The starting design is a 74-residue, three-helix minibinder modelled against an acylamino-acid-releasing enzyme-like N-terminal domain-containing protein from Saccharolobus solfataricus.

Target sequence: MEYSELIKLLEETVRIPFYAILGKLKNNLIYLATSEGEISIYALIGGKNVKLTKSPIAISTRPKSSLDFIPFARDVEKGKEIHAIHIANLKGEEFQIESPRVRISSLTYDDKRIVFTGSSQNETSLYVIENGKLSKLTTIPPFSFVFHQIISLERYCVSSFKRELI

Starting design: MDEEALEAIMAYHRRNKRLLDNLEKYENPEEVARRFLEIYGEAYEKIAAAESFEEVEDEILDLIERADRLLDDN

Modelled complex:
Amino acid sequence: MEYSELIKLLEETVRIPFYAILGKLKNNLIYLATSEGEISIYALIGGKNVKLTKSPIAISTRPKSSLDFIPFARDVEKGKEIHAIHIANLKGEEFQIESPRVRISSLTYDDKRIVFTGSSQNETSLYVIENGKLSKLTTIPPFSFVFHQIISLERYCVSSFKRELI
Amino acid sequence: MDEEALEAIMAYHRRNKRLLDNLEKYENPEEVARRFLEIYGEAYEKIAAAESFEEVEDEILDLIERADRLLDDN
């Protein structure tokens, strides 16, 4: 396949529209959508599609319907997947709140804290952001892919592809 | 769509966009593009043939890591 054909194929695949419903914030539908091959978080507010984040985001989570904000991770090293945690609100404002500079594989939150899994080199750890402070809670097995984090008020749960933790 | 499949799809979009935006920075952009397409073509076919992402998750995560090494090392 010639170089120009390869590039055209890659461009065509990046332009395929992508949509994924994540849930709701305060009765507003929250979804992911592509714009020029980059994924962002959107809300449907008053019948209008409102972009909540700049493009692109790296990792999202399911919104908590009782809240009016959603956390997400964004790559801060030009596609090398070294991430910072942000939040977006229903006004279309976003804020970077911590830059742990790890590859974040999953995150979740409630009204008090954000919990995420992050890797650097061959160490993977569970982190929490609470009261504006980032803390490392514990290491978890290296070289594992952790896609989901579930928080309870009295304990932290780690969901992984292999489901051998907690 | 489960969260793991969503993450894999998002990972593809970001890497594809990174490749396209940085073609002139690679020493051999044709080879990088060809190998990238091969990796993600394989991933796409596995996902399309599977009834759930759980059936192919390990293979897809390995393919994503191979793509990252390709883009980082060139």
């Amino acid at each position: 396949m010639e170089y120009s054909e390869l590039i055209k194929l890659l461009e065509e695949t990046v332009r395929i529209p992508f949509y994924a419903i994540l849930g709701k914030l305060k009765n507003n539908l929250i979804y992911l959508a592509t714009s020029e091959g980059e994924i962002s978080i959107y809300a449907l507010i008053g019948g209008k599609n409102v972009k909540l984040t700049k493009s692109p985001i790296a990792i999202s989570t399911r919104p908590k319907s009782s809240l009016d904000f959603i956390p997400f991770a964004r790559d801060v090293e030009k596609g090398k997947e070294i991430h910072a945690i942000h939040i977006a609100n229903l006004k279309g404002e976003e804020f970077q709140i911590e830059s742990p500079r790890v590859r974040i594989s999953s995150l979740t939150y409630d009204d008090k804290r954000i919990v995420f899994t992050g890797s650097s080199q061959n160490e993977t750890s569970l982190y929490v952001i609470e009261n504006g402070k980032l803390s490392k809670l514990t290491t978890i097995p290296p070289f594992s892919f952790v896609f989901h984090q579930i928080i309870s008020l009295e304990r932290y749960c780690v969901s992984s592809f292999k489901r051998e933790l907690i | 769509m489960d969260e793991e499949a969503l993450e894999a799809i998002m990972a593809y979009h970001r890497r594809n966009k990174r490749l396209l935006d940085n073609l002139e920075k690679y020493e051999n952009p044709e080879e990088v593009a060809r190998r990238f397409l091969e990796i993600y073509g394989e991933a796409y076919e596995k996902i399309a043939a599977a009834e759930s992402f759980e059936e192919v998750e390990d293979e897809i995560l390995d393919l994503i890591e191979r793509a990252d090494r390709l883009l980082d090392d060139n």

Binder helix 1 runs along the site, laying Leu6, Ile9 and Met10 against a strand surface formed by target Phe18, Leu32 and Ile39, while its Arg14 pairs with target Glu81. Helix 2 meets the target's N-terminal helix at Tyr3, Leu6, Leu9 and Leu10. Helix 3 reaches target Phe143, Phe145, Phe147 and Arg103.

Every structure and outcome here is computed, not measured. Mutations are in the binder, and each variant is built on and compared with the running best.

## Variant 1

E30W is predicted to impair binding. In helix 2, Glu30 rests against target Tyr3. Tryptophan might be expected to suit an aromatic neighbor, but the complex can no longer be modelled reliably, so no contact explains the result.

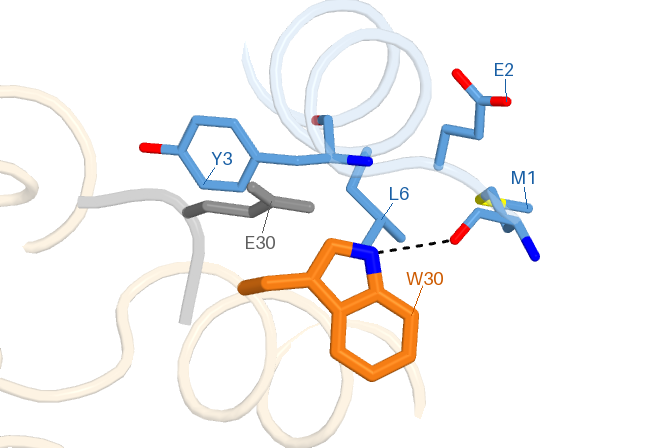
E30W near target Tyr3 and Leu6, with the old side chain in gray, the new one in orange and target residues in blue. Only one of the repeated predictions is pictured each time, with dashes for its possible hydrogen bonds; the description keeps to bonds found in a majority of the models.

## Variant 2

E7Q is predicted to improve binding greatly. In helix 1, Glu7 lies against target Phe147, whereas Gln7 hydrogen-bonds to target Ser60, including its backbone. A neutral amide can both donate and accept hydrogen bonds, and is probably easier to bury here than a carboxylate. This becomes the running best.

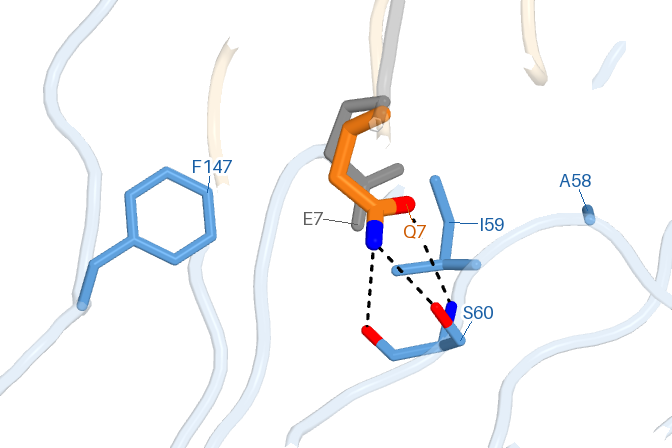
E7Q with target Ile59, Ser60 and Phe147.

## Variant 3

With E65R, binding is predicted to be impaired. Glu65 in helix 3 leans on target Phe143, while arginine finds no stable partner in this model. Its loss of contact may outweigh gains elsewhere, such as binder Gln7 reaching target Ile59.

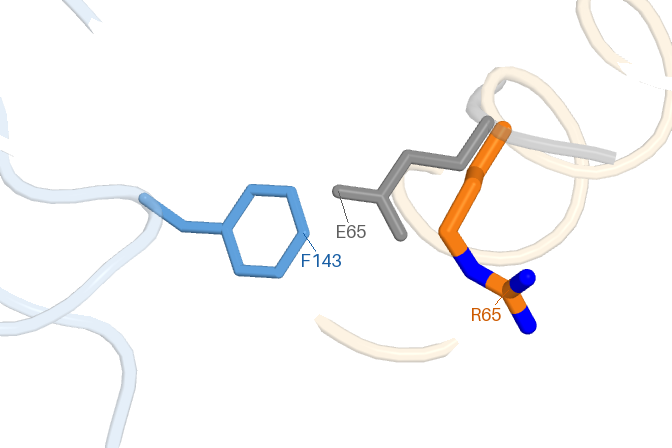
E65R beside target Phe143.

## Variant 4

E3Y/R15D/P29E is predicted to impair binding severely. Beforehand, binder Glu3 touches target Phe147, Arg15 lies against target Glu81, and Pro29 grazes target Tyr3. The variant has no dependable placement. Aspartate could be repelled by target Glu81, but the cause is unresolved.

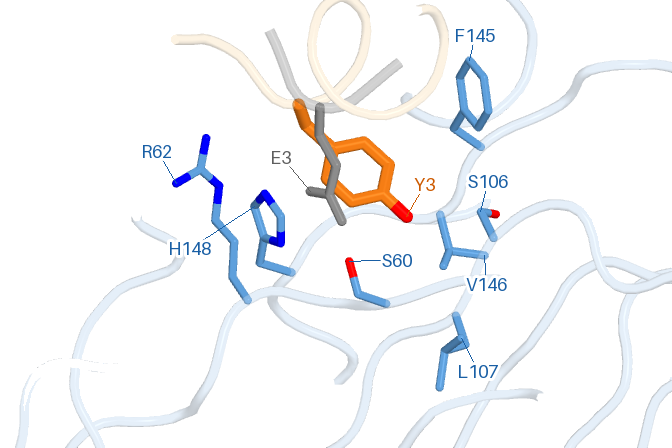
E3Y near target Ser60, Arg62 and Phe145.

## Variant 5

A33I is predicted to impair binding sharply. Ala33 in helix 2 touches target Leu6, and isoleucine extends this to target Tyr3, Ile7 and Leu10. Meanwhile, binder Asn16 loses its hydrogen bond to the target Leu10 backbone. The extra bulk may disturb how the target helix is seated in this design.

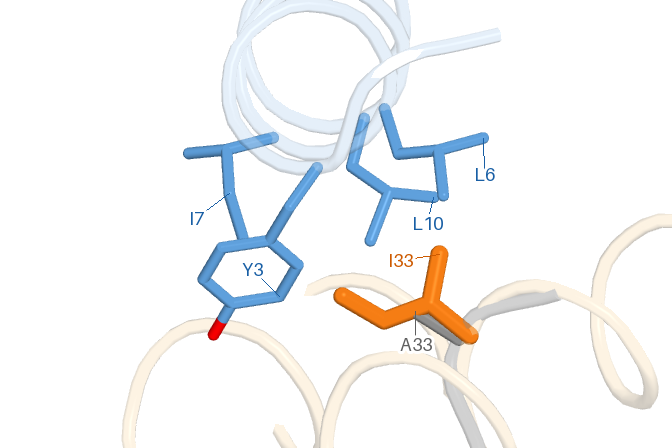
A33I among target Tyr3, Leu6, Ile7 and Leu10.

## Variant 6

For R15K/N16A/D21Y, the prediction is greatly improved binding. All three lie in helix 1. Lys15 forms a salt bridge with target Glu81, which arginine only rested against. Ala16 trades asparagine's contacts with target Leu10 and Val14 for one with Thr13. Tyr21 reaches target Lys78 and Gly79, where aspartate had no lasting partner.

The binder also shifts position, so no single mutation can take the credit. All three join E7Q in the running best.

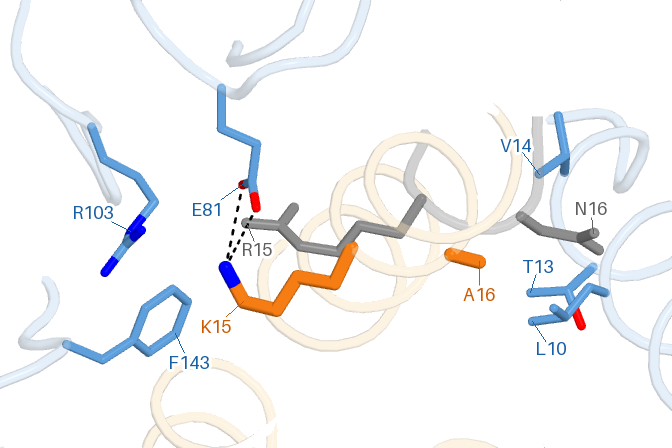
N16A and R15K with target Leu10, Thr13, Val14 and Glu81.

## Variant 7

A33R/L37S/E54R is predicted to impair binding heavily. Arg33 reaches target Leu6, Leu9 and Leu10, more than alanine did, but brings a charge into a hydrophobic patch. Ser37 gives up leucine's contacts with target Leu6 and Leu9, and Arg54 loses glutamate's salt bridge to target Arg163. Any of these could contribute.

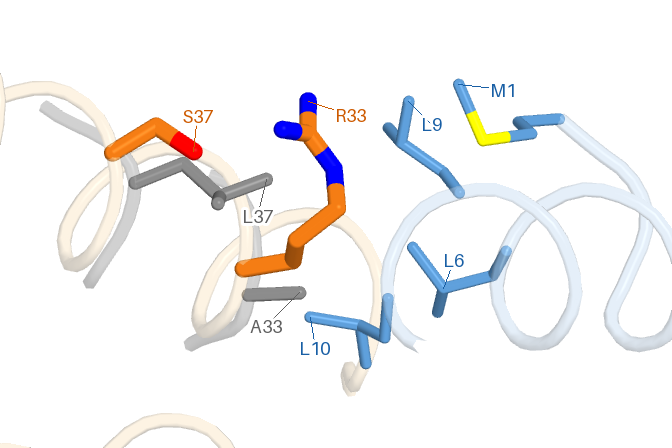
A33R and L37S near target Leu6, Leu9 and Leu10.

## Variant 8

Binding is predicted to be strongly impaired by E4Q/H13Y/K17V. Binder His13 hydrogen-bonds to the target Val14 backbone and touches Phe18; tyrosine does neither, lying against target Val14 and Ile39 instead. Gln4 keeps target Phe147 but loses Phe145, while Val17 keeps target Val14 and adds Lys78. The lost histidine interactions are a plausible cause.

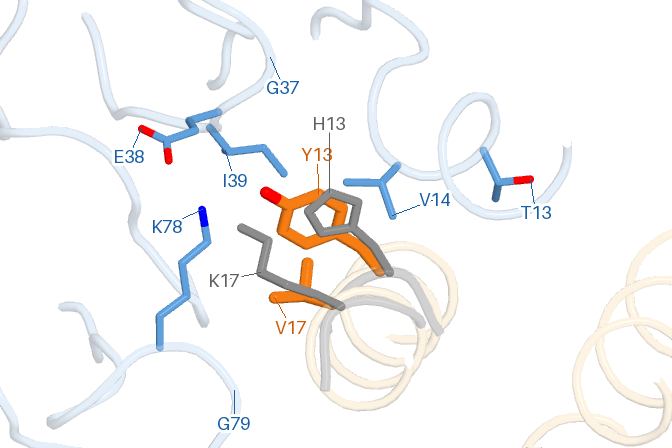
H13Y and K17V with target Val14, Ile39 and Lys78.

## Variant 9

R14V/Y21E/E54V is predicted to impair binding. Binder Arg14 hydrogen-bonds to the target Ala58 backbone and pairs with Glu81, whereas the short, nonpolar valine only skims them. Glu21 exchanges tyrosine's contacts with target Lys78 and Gly79 for a likely repulsion from Glu38. Val54 cannot keep the salt bridge to target Arg163.

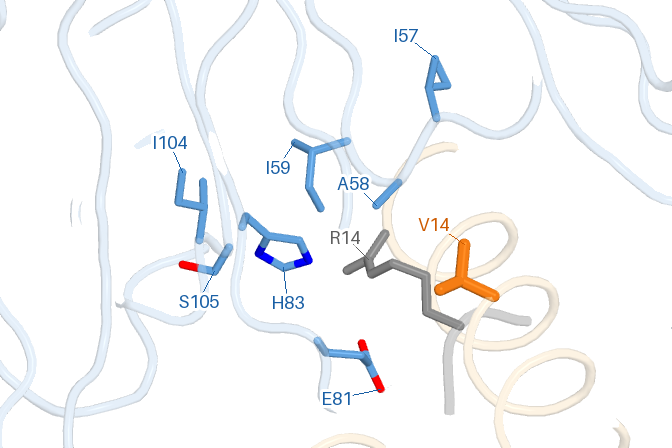
R14V near target Ile57, Ala58 and Glu81.

## Variant 10

A33I/E65R is predicted to improve binding, and both mutations enter the running best. Ile33 replaces a faint contact with target Leu6 by contacts with Tyr3, Leu6, Ile7 and Leu10. Arg65 touches target Pro142, as glutamate did, and adds hydrogen bonds to its backbone and to target Ser160.

Each mutation alone was unfavorable before variant 6. The shifted binder may now accommodate them, or they may need each other; these variants cannot tell which.

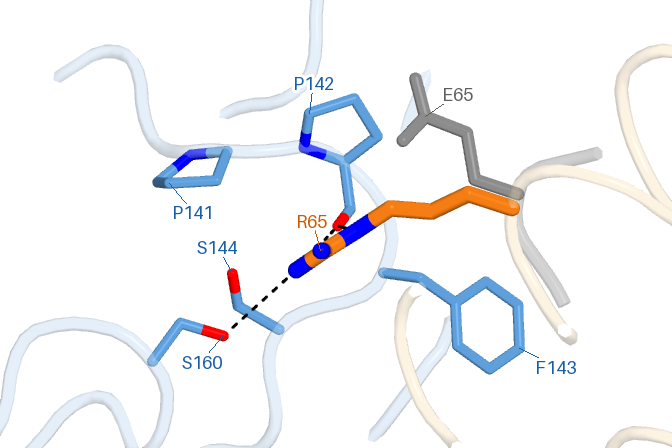
E65R with target Pro142, Phe143 and Ser160.

## Variant 11

H13N/Y21E/I64V is predicted to impair binding markedly. Asn13 only brushes target Thr13 and Val14, losing histidine's backbone hydrogen bond and its contact with target Phe18. The shorter Val64 no longer reaches target Phe143. Glu21 stays against target Lys78 and Gly79 and even gains a backbone hydrogen bond, so suspicion falls more on the other two.

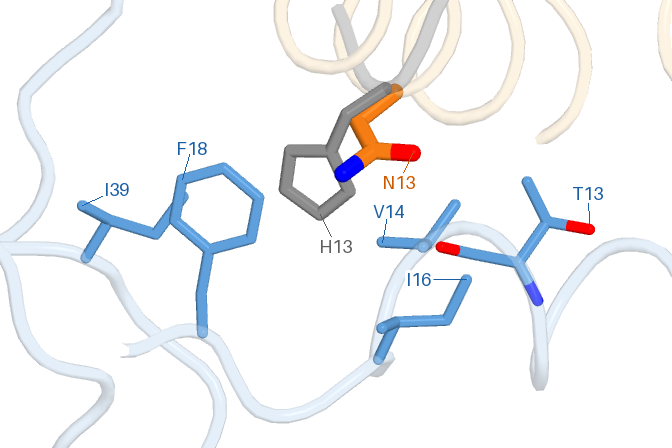
H13N near target Thr13, Val14 and Phe18.

## Variant 12

L20G/Y40M is also predicted to impair binding substantially. Binder Leu20 covers target Leu10, Glu11 and Val14, while glycine keeps only a trace of contact with Leu10. Met40 touches target Thr13 just as tyrosine did. Glycine is the likelier problem, since it removes hydrophobic surface and tends to destabilize helices.

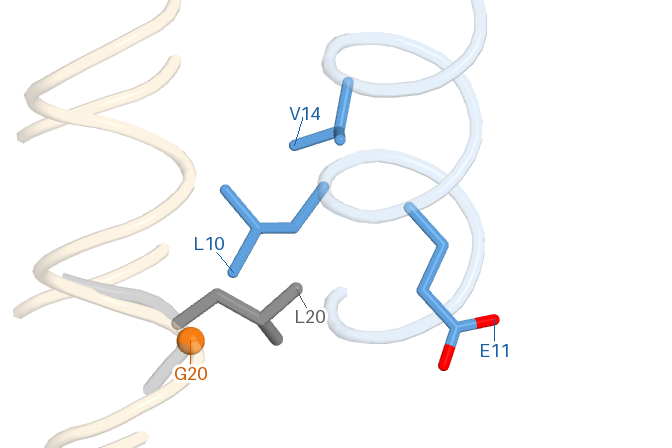
L20G facing target Leu10, Glu11 and Val14.

## Variant 13

For A11H/K15R/Y40E, impaired binding is predicted. His11 touches target Phe145 instead of alanine's partner, Phe143. Arg15 keeps the salt bridge to target Glu81 but approaches the like-charged Arg103, and Glu40 adds a hydrogen bond to target Thr13. Binder Arg14 loses its hold on Glu81, which may matter more than that gain.

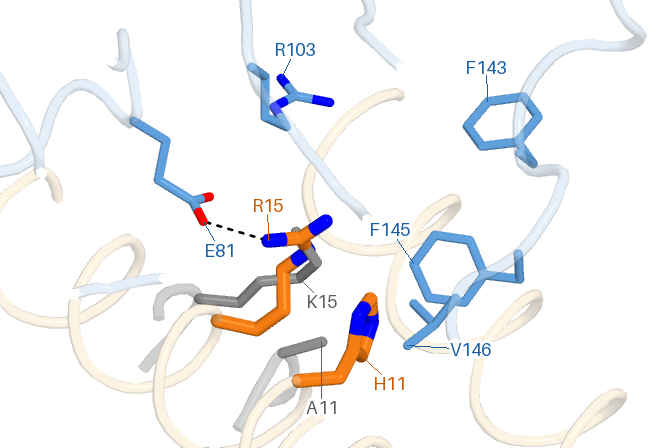
K15R and A11H with target Glu81, Arg103, Phe143 and Phe145.

## Variant 14

K15L/F53Y/R65V is predicted to impair binding considerably. Leu15 cannot replace lysine's salt bridge to target Glu81, and Tyr53 loses phenylalanine's contact with target Phe145. Val65 touches target Phe143 and Phe147 but forfeits arginine's hydrogen bonds to Pro142 and Ser160. The new hydrophobic contacts apparently fail to offset these losses.

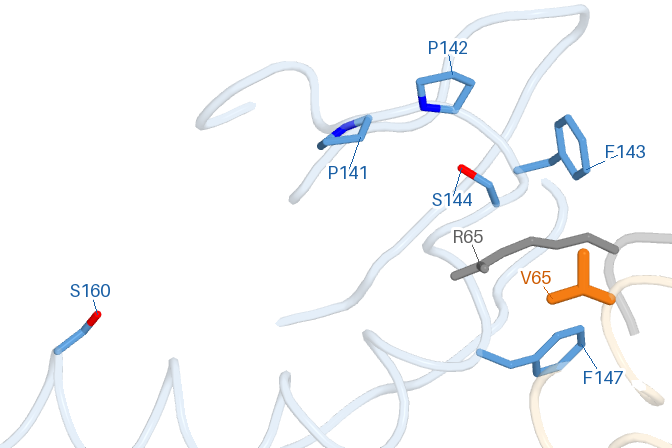
R65V with target Pro142, Phe143, Phe147 and Ser160.

## Variant 15

Predicted binding is greatly impaired by A16Q/N22W. Where Ala16 only grazes the target helix, glutamine hydrogen-bonds to Thr13 and presses on Val14. Trp22 replaces asparagine's hydrogen bonds to target Gly79 and Lys80 with one to the Lys78 backbone. Binder Gln7 and His13 both lose hydrogen bonds, suggesting that the larger side chains displace helix 1.

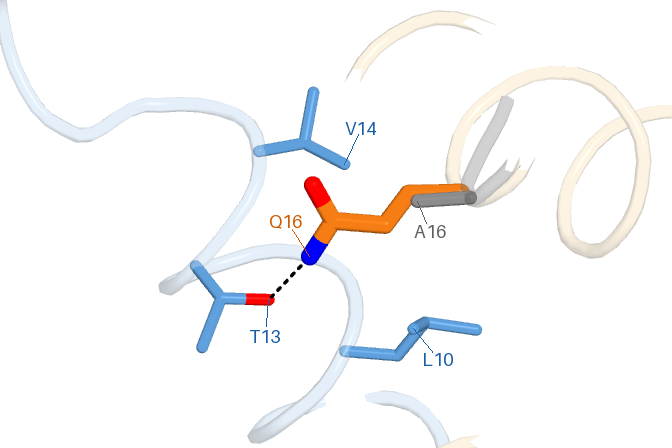
A16Q beside target Leu10, Thr13 and Val14.

## Variant 16

L6F/R34I is predicted to impair binding, although both positions gain contact. Binder Phe6 adds target Leu32 to leucine's partners, Phe18 and Ala20, and Ile34 sits more firmly on target Leu6 than arginine did. However, binder Gln7 loses its hydrogen bond to target Ser60 and Ile33 loses target Ile7, perhaps because of crowding.

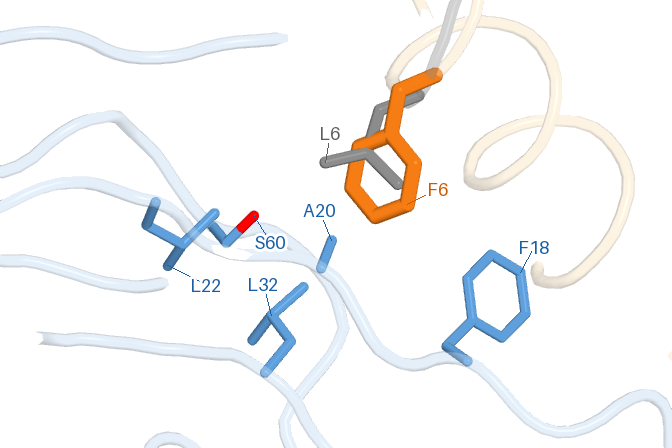
L6F with target Phe18, Ala20 and Leu32.

## Variant 17

With A11S/R14M/E54Q, binding is again predicted to be impaired. Met14 still lies against target Ala58 and Glu81, but lacks arginine's salt bridge and its hydrogen bonds to the Ala58 and Ser105 backbones. Ser11 loses target Phe143, and position 54 has no stable partner before or after. A long side chain at 14 may be insufficient without the charged tip.

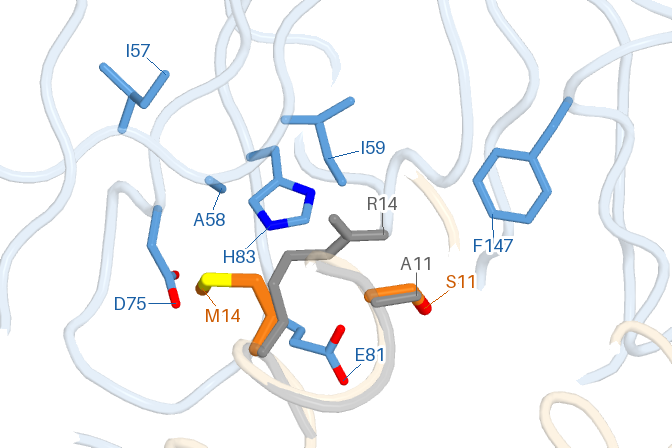
R14M and A11S near target Ala58, Glu81 and Phe147.

## Variant 18

K15R/E27K/R65E is predicted to impair binding. Arg15 preserves the salt bridge to target Glu81, and loop position 27 makes no lasting contact either way. Glu65 rests on target Phe143 without arginine's hydrogen bonds to Pro142 and Ser160, and binder Asp68 loses its salt bridge to target Arg103. These helix 3 losses are the likeliest explanation.

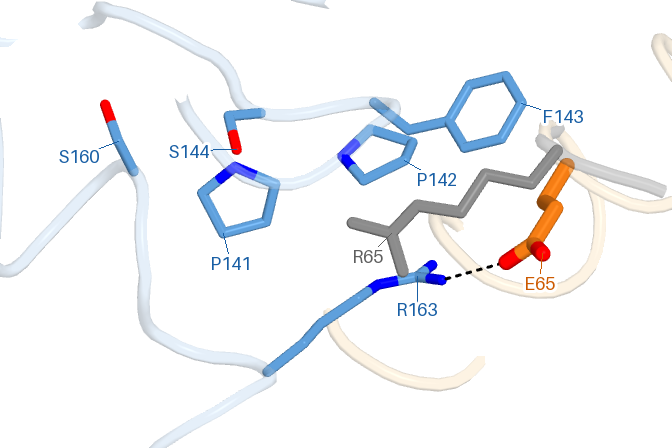
R65E with target Pro142, Phe143 and Ser160.

## Variant 19

R14K/A16E/D72S is predicted to impair binding drastically, and the complex cannot be modelled with confidence. The mutations replace binder Arg14 with its backbone hydrogen bonds, the small Ala16 facing the target helix, and Asp72, which pairs with target Arg103. Their separate effects cannot be read.

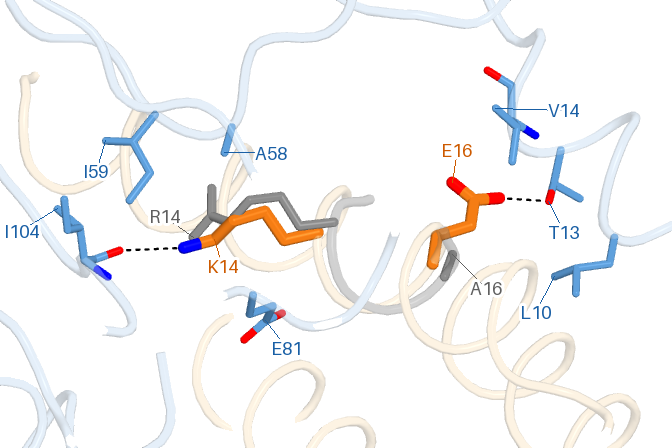
R14K and A16E near target Val14, Ala58 and Glu81.

## The best design and what the target favors

The overall best is variant 10, carrying E7Q/R15K/N16A/D21Y/A33I/E65R. It has a confidently modelled interface and is predicted to bind far better than the starting design.

Final design: MDEEALQAIMAYHRKAKRLLYNLEKYENPEEVIRRFLEIYGEAYEKIAAAESFEEVEDEILDLIRRADRLLDDN

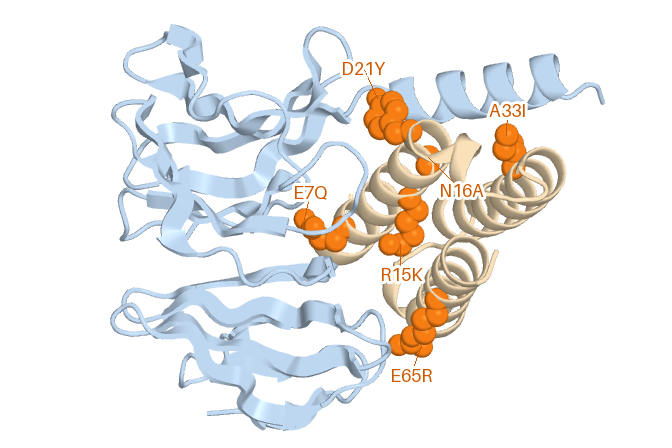
The whole final complex, with the target in pale blue, the binder in pale orange and side chains that differ from the start as orange spheres.

The predictions favor a neutral amide at binder position 7, facing target Ser60, the only gain traced to a single mutation. The other preferences are inferred mostly from grouped mutations.

Along helix 1, the models favor histidine at 13 for the target Val14 backbone and Phe18, and arginine at 14 for the Ala58 and Ser105 backbones and Glu81. They also favor lysine at 15 beside target Glu81, a small residue at 16, and tyrosine at 21 over target Lys78 and Gly79.

Hydrophobic side chains carry much of the remaining interface. Binder Leu6, Ile9 and Met10 cover target Phe18, while Leu20, Ile33 and Leu37 line the target's N-terminal helix, and Phe53, Leu61 and Ile64 meet target Phe143 and Phe145. Binder Arg65 adds hydrogen bonds at target Pro142 and Ser160, and Asp68 and Asp72 pair with target Arg103. Ile33 and Arg65 are favored only as tested together, after the changes at 15, 16 and 21.

The predictions disfavor tryptophan at 30, and variants that replace His13 or Arg14, strip the side chain from 20, or add bulk at 6 or 16. Extra contacts are a poor guide when they come at the cost of hydrogen bonds elsewhere.